The target is a winged helix-turn-helix domain-containing protein from Nitrospirota.

Target sequence: MKPRVSWDTLVRGNSEGRAMVDEQTIEDRIIETVSRSPGCLIEELALECPGLTWNQVFLAVDRLSRTGQLLLSRKGPGVYAVRVAAP

Starting minibinder sequence: SNSSEITDEDVDEIMKEALSIEAKKGLKEAVKFVKKAIERVKKAGPEGEEYASKLVRFVDFIIRVEAQNQ

Predicted complex (target, then binder):
């Protein structure tokens, strides 16, 4: 269930087959980063998470917004900002 | 495919290009672009279904967030 913290292992998939991404670790990194820069753009967030690929960041933001942990704002066509939802 | 494999970087590039298309031509054109890419990607080898799934979620994301801003 919980993969190790190695990003190379997560990307390539270890004994569990295809690249099973450790969603909790990725989500924790993203929440922490957004907390430090509320209202940052997803593109800026991806630059602040060098161990994650762009699609990993984007999809994790999507999951977190569906669970109510992040709030999204469309600032314009193709421009999306994110902040941590208030408890 | 014998010539190339789809990689995680290719998925990144498709998503980034889709956002550029959204900025230049609007959401409908971005969605069309990604849907065409989904069909190509899922034919591109053993990981194609997984990469296509990421792109499907991406399309759903941009549609959902745009609808919320109405």
């Amino acid at each position: 269930m919980k993969p190790r913290v190695s990003w190379d292992t997560l990307v390539r998939g270890n004994s569990e087959g295809r690249a099973m991404v450790d969603e909790q670790t990725i989500e924790d990194r993203i929440i922490e980063t957004v907390s430090r820069s509320p209202g940052c753009l997803i593109e800026e967030l991806a630059l602040e998470c060098p161990g994650l690929t762009w699609n990993q960041v984007f999809l994790a933001v999507d999951r977190l917004s569906r669970t109510g942990q992040l709030l999204l704002s469309r600032k314009g066509p193709g421009v999306y900002a994110v902040r941590v939802a208030a408890p | 495919s014998n010539s190339s494999e789809i990689t995680d970087e290719d998925v990144d590039e498709i998503m980034k290009e889709a956002l550029s298309i959204e900025a230049k031509k609007g959401l409908k054109e971005a969605v069309k672009f990604v849907k065409k890419a989904i069909e190509r990607v899922k034919k591109a080898g053993p990981e194609g279904e997984e990469y296509a799934s990421k792109l499907v979620r991406f399309v759903d994301f941009i549609i959902r967030v745009e609808a919320q801003n109405q």

Every structure and outcome described here is computed rather than measured, so all statements about binding are predictions.

## Trial 1: positions 50 and 61

The binder receives two replacements, E to Y at position 50 and F to I at position 61, and ranks higher than the starting design. Both lie in its third helix, where position 50 makes no steady target contact before or after. The ring of binder F61 reaches target I42, F58, D62, L72 and Y80, whereas isoleucine meets only F58 and D62. Elsewhere, binder K54 settles against target N55 and binder V65 against target S73, while binder R64 stops resting on target R66.

A smaller side chain may let the helix seat better, although the two replacements cannot be separated. Both are carried forward, and this design becomes the reference, the best so far, on which new variants are built and against which they are compared.

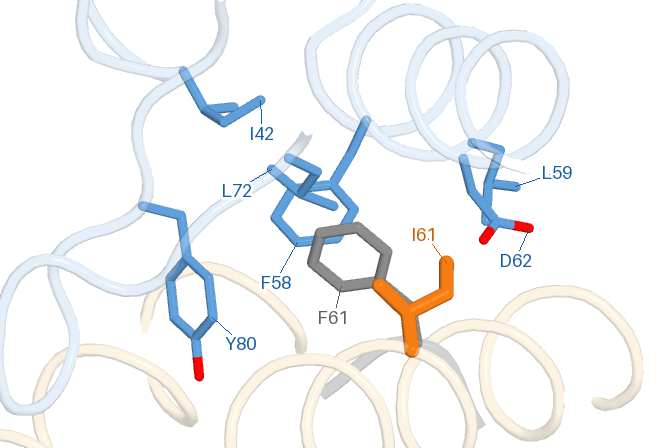
F to I at binder position 61, with the old side chain gray, the new one orange, and target residues including F58, D62 and Y80 blue. The close-ups each come from a single predicted structure, whose polar contacts are dashed; a bond that most other predictions lack is treated as absent in the text.

## Trial 2: positions 12 and 65

With D to P at position 12 and V to A at position 65, the design ranks far lower. In the reference, D12 in the binder's first helix hydrogen-bonds to the backbone of target W54 and N55, and binder V65 lies against target L72, S73, R74 and Y80. The variant cannot be placed reliably on the target, so its contacts are unknown. Either replacement could be costly: proline removes the carboxylate and tends to disrupt helices, while alanine offers less nonpolar surface.

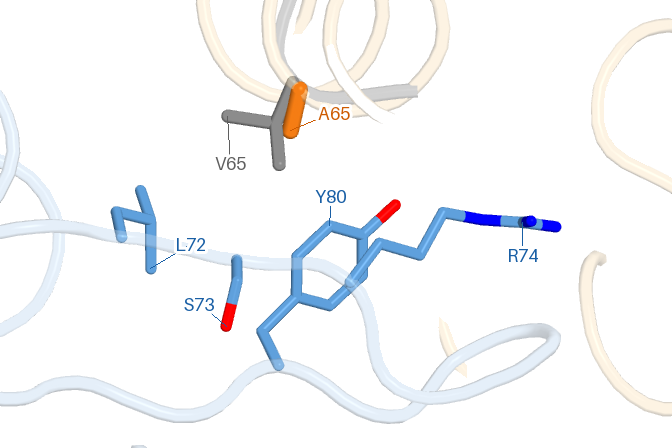
V to A at binder position 65, with the variant overlaid on the reference pose beside target L72, S73, R74 and Y80.

## Trial 3: positions 16 and 64

Changing K to R at position 16 and R to F at position 64 also ranks far lower. Binder K16 ordinarily leans on target W54, and binder R64 forms a salt bridge with target D62. No dependable arrangement emerges for the variant. Arginine preserves the charge at 16, whereas phenylalanine cannot form the salt bridge, making position 64 the likelier cause on chemical grounds.

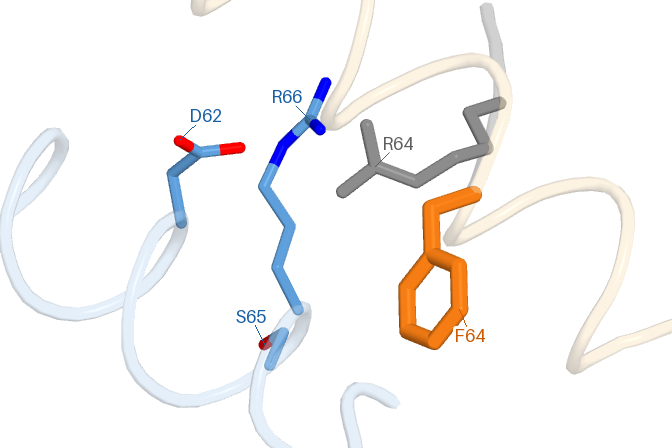
R to F at binder position 64, near target D62, S65 and R66.

## Trial 4: positions 8 and 62

This trial combines D to E at position 8 with I to R at position 62, and it ranks far below the reference. Binder D8 hydrogen-bonds to target T53 and N55, and binder I62 touches the ring of target Y80. The variant's position is too uncertain to assign new contacts. Plausibly, the longer acid fits the hydrogen bonds less well, or arginine brings charge into a site suited to a hydrocarbon.

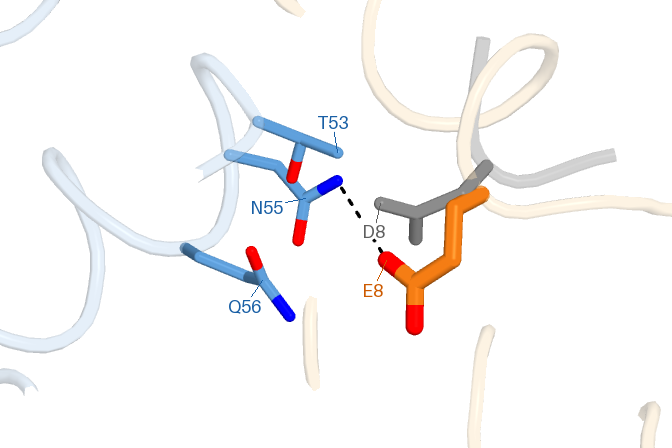
D to E at binder position 8, near target T53, N55 and Q56.

## Trial 5: positions 8 and 65

After D to L at position 8 and V to W at position 65, the binder ranks lower. Leucine has no polar side-chain group and only grazes target N55, giving up the aspartate's hydrogen bonds. Tryptophan keeps target L72 and Y80 but, despite its size, loses S73 and R74. Binder E22 also stops resting against target Y80. Lost hydrogen bonds and a poorer fit along the target strand may both contribute.

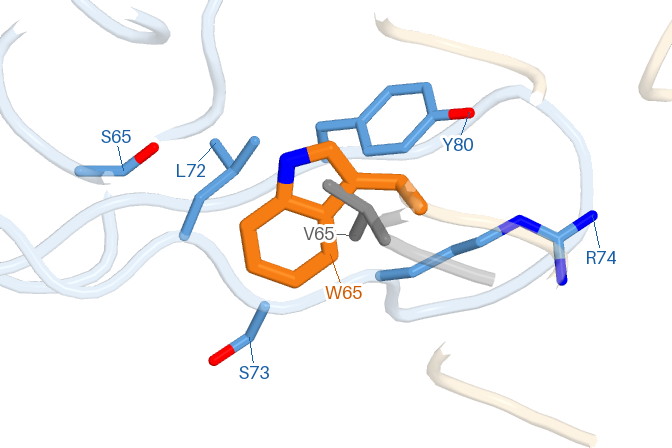
V to W at binder position 65, beside target L72, S73, R74 and Y80.

## Trial 6: positions 12 and 19

The replacements are D to S at position 12 and L to Y at position 19, and the result ranks far lower. Serine still touches target W54 but makes none of the aspartate's hydrogen bonds to W54 and N55. Tyrosine, further along the first helix, retains leucine's contacts with target W54, G78 and Y80 and adds target F58. Binder E66 gains a salt bridge to target R74. The loss at 12 may outweigh these additions, though the tyrosine could itself be too bulky.

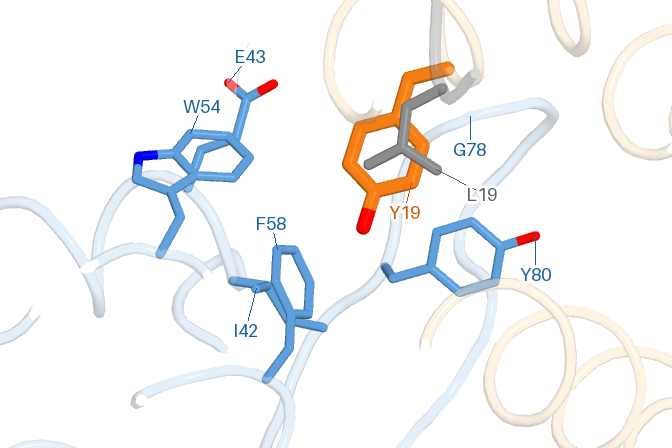
L to Y at binder position 19, among target residues including W54, F58, G78 and Y80.

## Trial 7: positions 57 and 65

A variant carrying R to Y at position 57 and V to F at position 65 ranks far lower. In the third helix, tyrosine keeps the contact with target L59, adds a hydrogen bond to target D62, and removes a positive charge near target R63 and R66. That looks favorable, but phenylalanine, like tryptophan, holds target L72 and Y80 while losing S73 and R74. Position 65 is therefore suspect, although the contacts do not explain so large a drop.

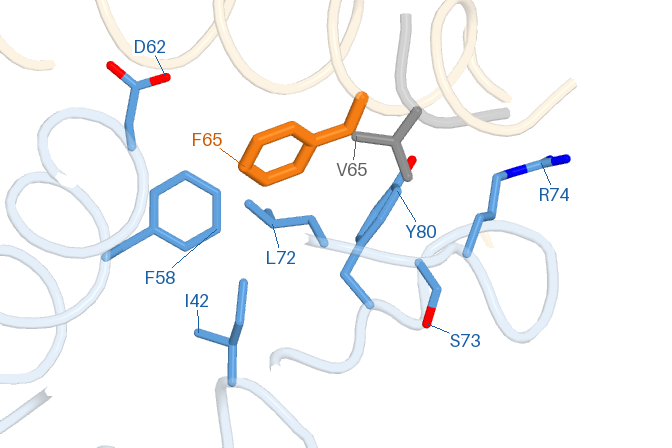
V to F at binder position 65, with target residues including L72, S73, R74 and Y80.

## Trial 8: positions 57 and 58

Pairing R to S at position 57 with F to V at position 58 ranks far lower too. Serine scarcely reaches target L59, on which the arginine rests. Valine still meets target F58, as the binder's own phenylalanine does, and binder E66 trades simple contact with target R74 for a salt bridge. Shrinking two neighbors may leave the interface or the binder's core underfilled.

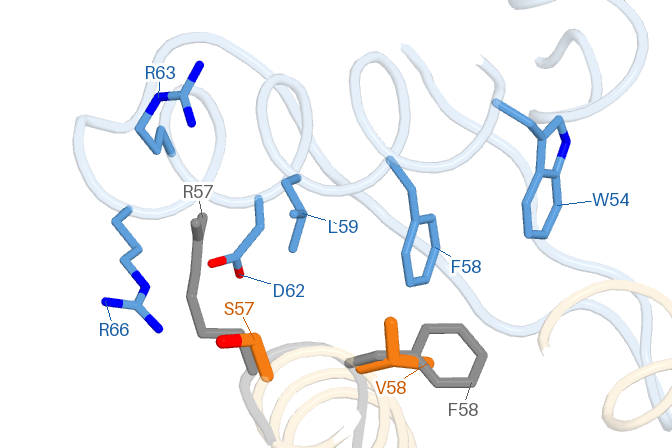
R to S at binder position 57 and F to V at position 58, facing target residues including F58, L59 and D62.

## Trial 9: positions 12 and 65

Here D to E at position 12 accompanies V to L at position 65, and the design ranks far lower. Glutamate touches target W54 but loses the hydrogen bonds to W54 and N55, and binder D8 loses hydrogen bonds to target T53 and N55 as well. Leucine keeps only target L72 and Y80 of the valine's partners. Both replacements are chemically conservative, which suggests that length and shape matter at one or both sites.

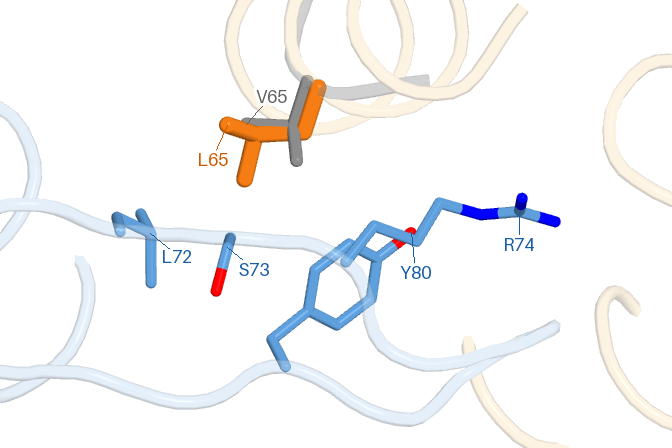
V to L at binder position 65, with the reference binder overlaid on the new pose near target L72, S73, R74 and Y80.

## Trial 10: positions 8 and 61

With D to E at position 8 and I to F at position 61, the variant ranks lower. Glutamate keeps a hydrogen bond to target N55 but loses T53. The restored phenylalanine again reaches target I42, L72 and Y80, while binder V65 parts from target S73. As in trial 1, the ring's wider reach goes with the lower rank, although the replacement at 8 may share responsibility.

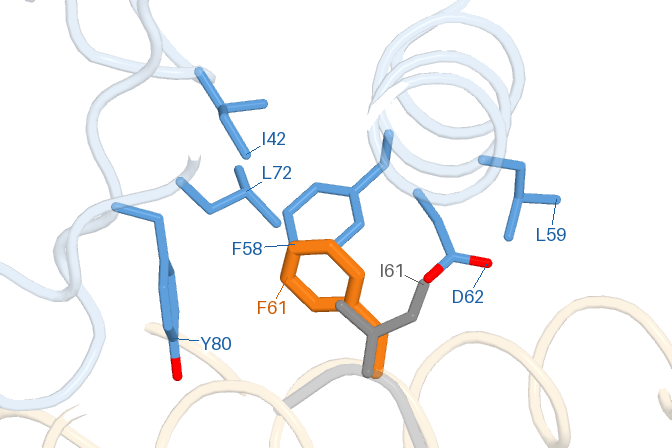
I to F at binder position 61, among target I42, F58, L59, D62, L72 and Y80.

## Trial 11: positions 8 and 65

Introducing D to H at position 8 and V to Y at position 65 gives a design that ranks lower. Histidine preserves hydrogen bonding to target N55 but merely touches T53. Tyrosine hydrogen-bonds to target S65 and contacts target L72, R74 and Y80, leaving S73. As in trial 5, binder E22 no longer rests on target Y80, so a large ring at 65 may disturb the neighboring fit.

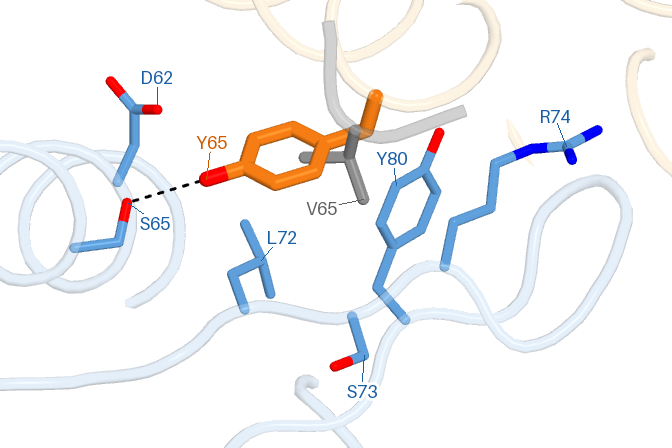
V to Y at binder position 65, near target residues including S65, L72, R74 and Y80.

## Trial 12: positions 22 and 23

The binder takes E to M at position 22 and A to V at position 23, and ranks lower. E22, in its first helix, forms a salt bridge with target R74 and hydrogen bonds to target Y80 and the G78 backbone. Methionine touches only target P77, and position 23 stays marginal with either side chain.

Binder E66 takes over those polar interactions, but binder L19 loses target G78 and Y80, and binder V65 loses target S73. Since the polar partners remain satisfied, looser packing may be the better explanation.

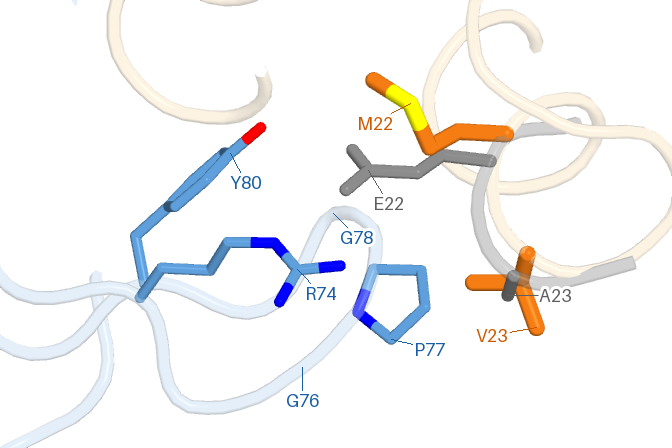
E to M at binder position 22 and A to V at position 23, beside target R74, G76, P77, G78 and Y80.

## Trial 13: positions 11 and 69

Together, V to M at position 11 and N to S at position 69 rank lower than the reference. Binder V11 sits against target N55, whereas methionine only brushes it, and binder K54 loses its packing there too. Position 69, in the binder's terminal loop, hardly meets the target before or after. The contacts thus point tentatively to a poorer fit around target N55.

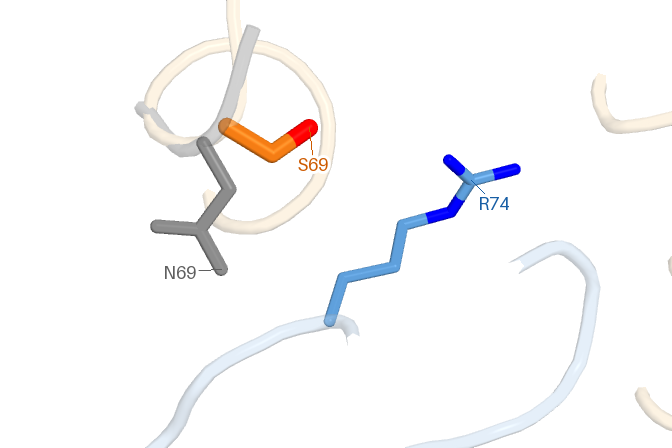
N to S at binder position 69, with the reference binder overlaid on the new pose near target R74.

## Trial 14: positions 19 and 22

Combining L to Y at position 19 with E to M at position 22 ranks far lower. In the reference, both binder residues contact target G78 and Y80; for the variant, the prediction yields no trustworthy placement. Enlarging one while removing the other's polar group may spoil this shared patch. Each replacement has already appeared in a lower-ranking pair, but neither is tested alone.

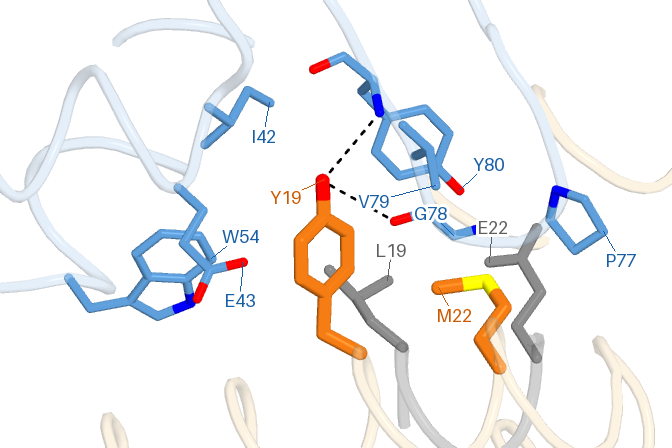
L to Y at binder position 19 and E to M at position 22, with target residues including W54, P77, G78 and Y80.

## Trial 15: positions 62 and 69

With I to L at position 62 and N to Q at position 69, the rank is essentially unchanged, and the reference stays. Leucine maintains the contact with target Y80, suggesting that a similar aliphatic side chain is tolerated. The longer glutamine lies against target R74 and hydrogen-bonds to its backbone, where asparagine barely reaches. The added bond brings the pair no evident advantage.

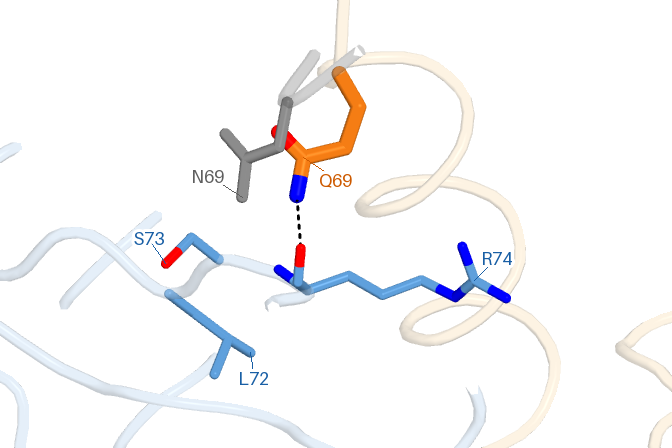
N to Q at binder position 69, near target L72, S73 and R74.

## Trial 16: positions 16 and 22

A design with K to R at position 16 and E to I at position 22 ranks about level with the reference and is not carried forward. Arginine leans on target W54 as lysine does. Isoleucine keeps target P77 and G78, while binder E66 again inherits the polar bonds to target R74, G78 and Y80. Binder R64 loses its salt bridge to target D62, and binder V65 loses target S73. Unlike in trial 12, binder L19 keeps its contacts, which may help the rank hold.

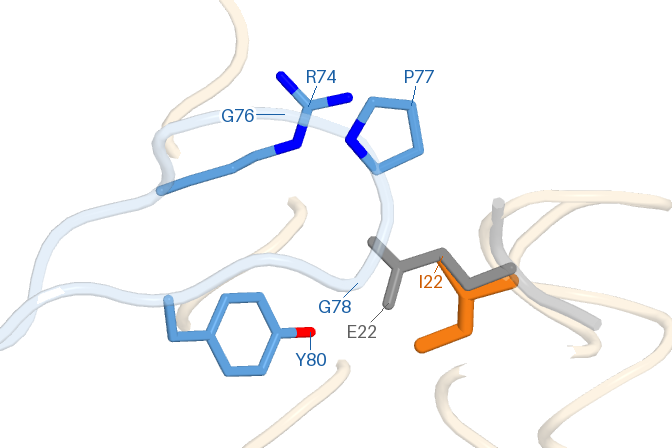
E to I at binder position 22, beside target R74, G76, P77, G78 and Y80.

## Trial 17: positions 22 and 61

When E to I at position 22 is joined by I to V at position 61, the design ranks higher and becomes the reference. Binder I22 lies against target P77 and G78, and binder E66 takes up the bonds to target R74, G78 and Y80. Valine at 61 retains target F58 and D62 with less bulk. Binder D8 loses its hydrogen bond to target T53, and binder V65 its contact with target S73, so neither appears essential.

Comparison with trial 16 hints that the smaller residue at 61 helps, but that variant also differs at 16, so the credit stays with the pair.

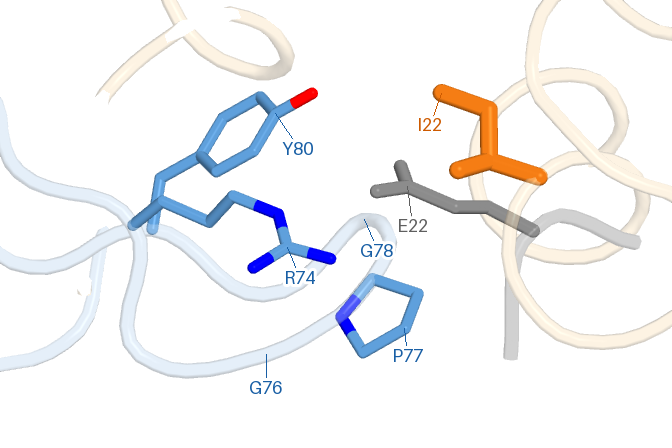
E to I at binder position 22, facing target R74, G76, P77, G78 and Y80.

## What the target wants

The best design overall comes from trial 17. It ranks higher than the start, has a confidently predicted interface, and carries E to I at position 22, E to Y at position 50 and F to V at position 61.

Final sequence: SNSSEITDEDVDEIMKEALSIIAKKGLKEAVKFVKKAIERVKKAGPEGEYYASKLVRFVDVIIRVEAQNQ

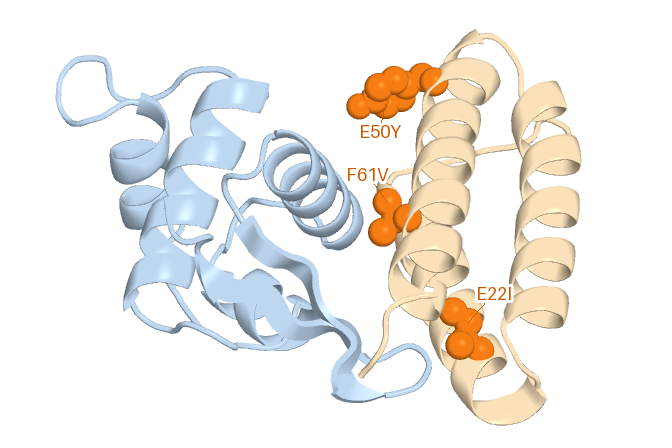
The final complex, with the target pale blue, the binder pale orange, and side chains that differ from the start as orange spheres.

Because all replacements come in pairs, preferences at single positions are inferences. On the binder's first helix, the predictions favor short acids, D8 and especially D12, for hydrogen bonding around target W54 and N55. Binder V11, M15, K16 and L19 supply the surrounding packing. Isoleucine suits position 22 beside target P77 and G78, with binder E66 serving the polar groups of target R74, G78 and Y80.

On the third helix, the predictions favor compact, branched side chains: valine at 61 against target F58 and D62, isoleucine or leucine at 62 against target Y80, and valine at 65 against target L72, R74 and Y80. Binder K54, R57 and F58 remain to cover target N55, L59 and F58.

The changes to avoid are those seen only in lower-ranking designs, chiefly replacing either aspartate, putting aromatic rings at 19, 61, 64 or 65, placing arginine at 62, and shrinking 57 and 58 together. Even alanine and leucine at 65 accompany large drops. For predicted binding to this surface, a side chain of the fitting size appears to matter more than one that reaches additional residues.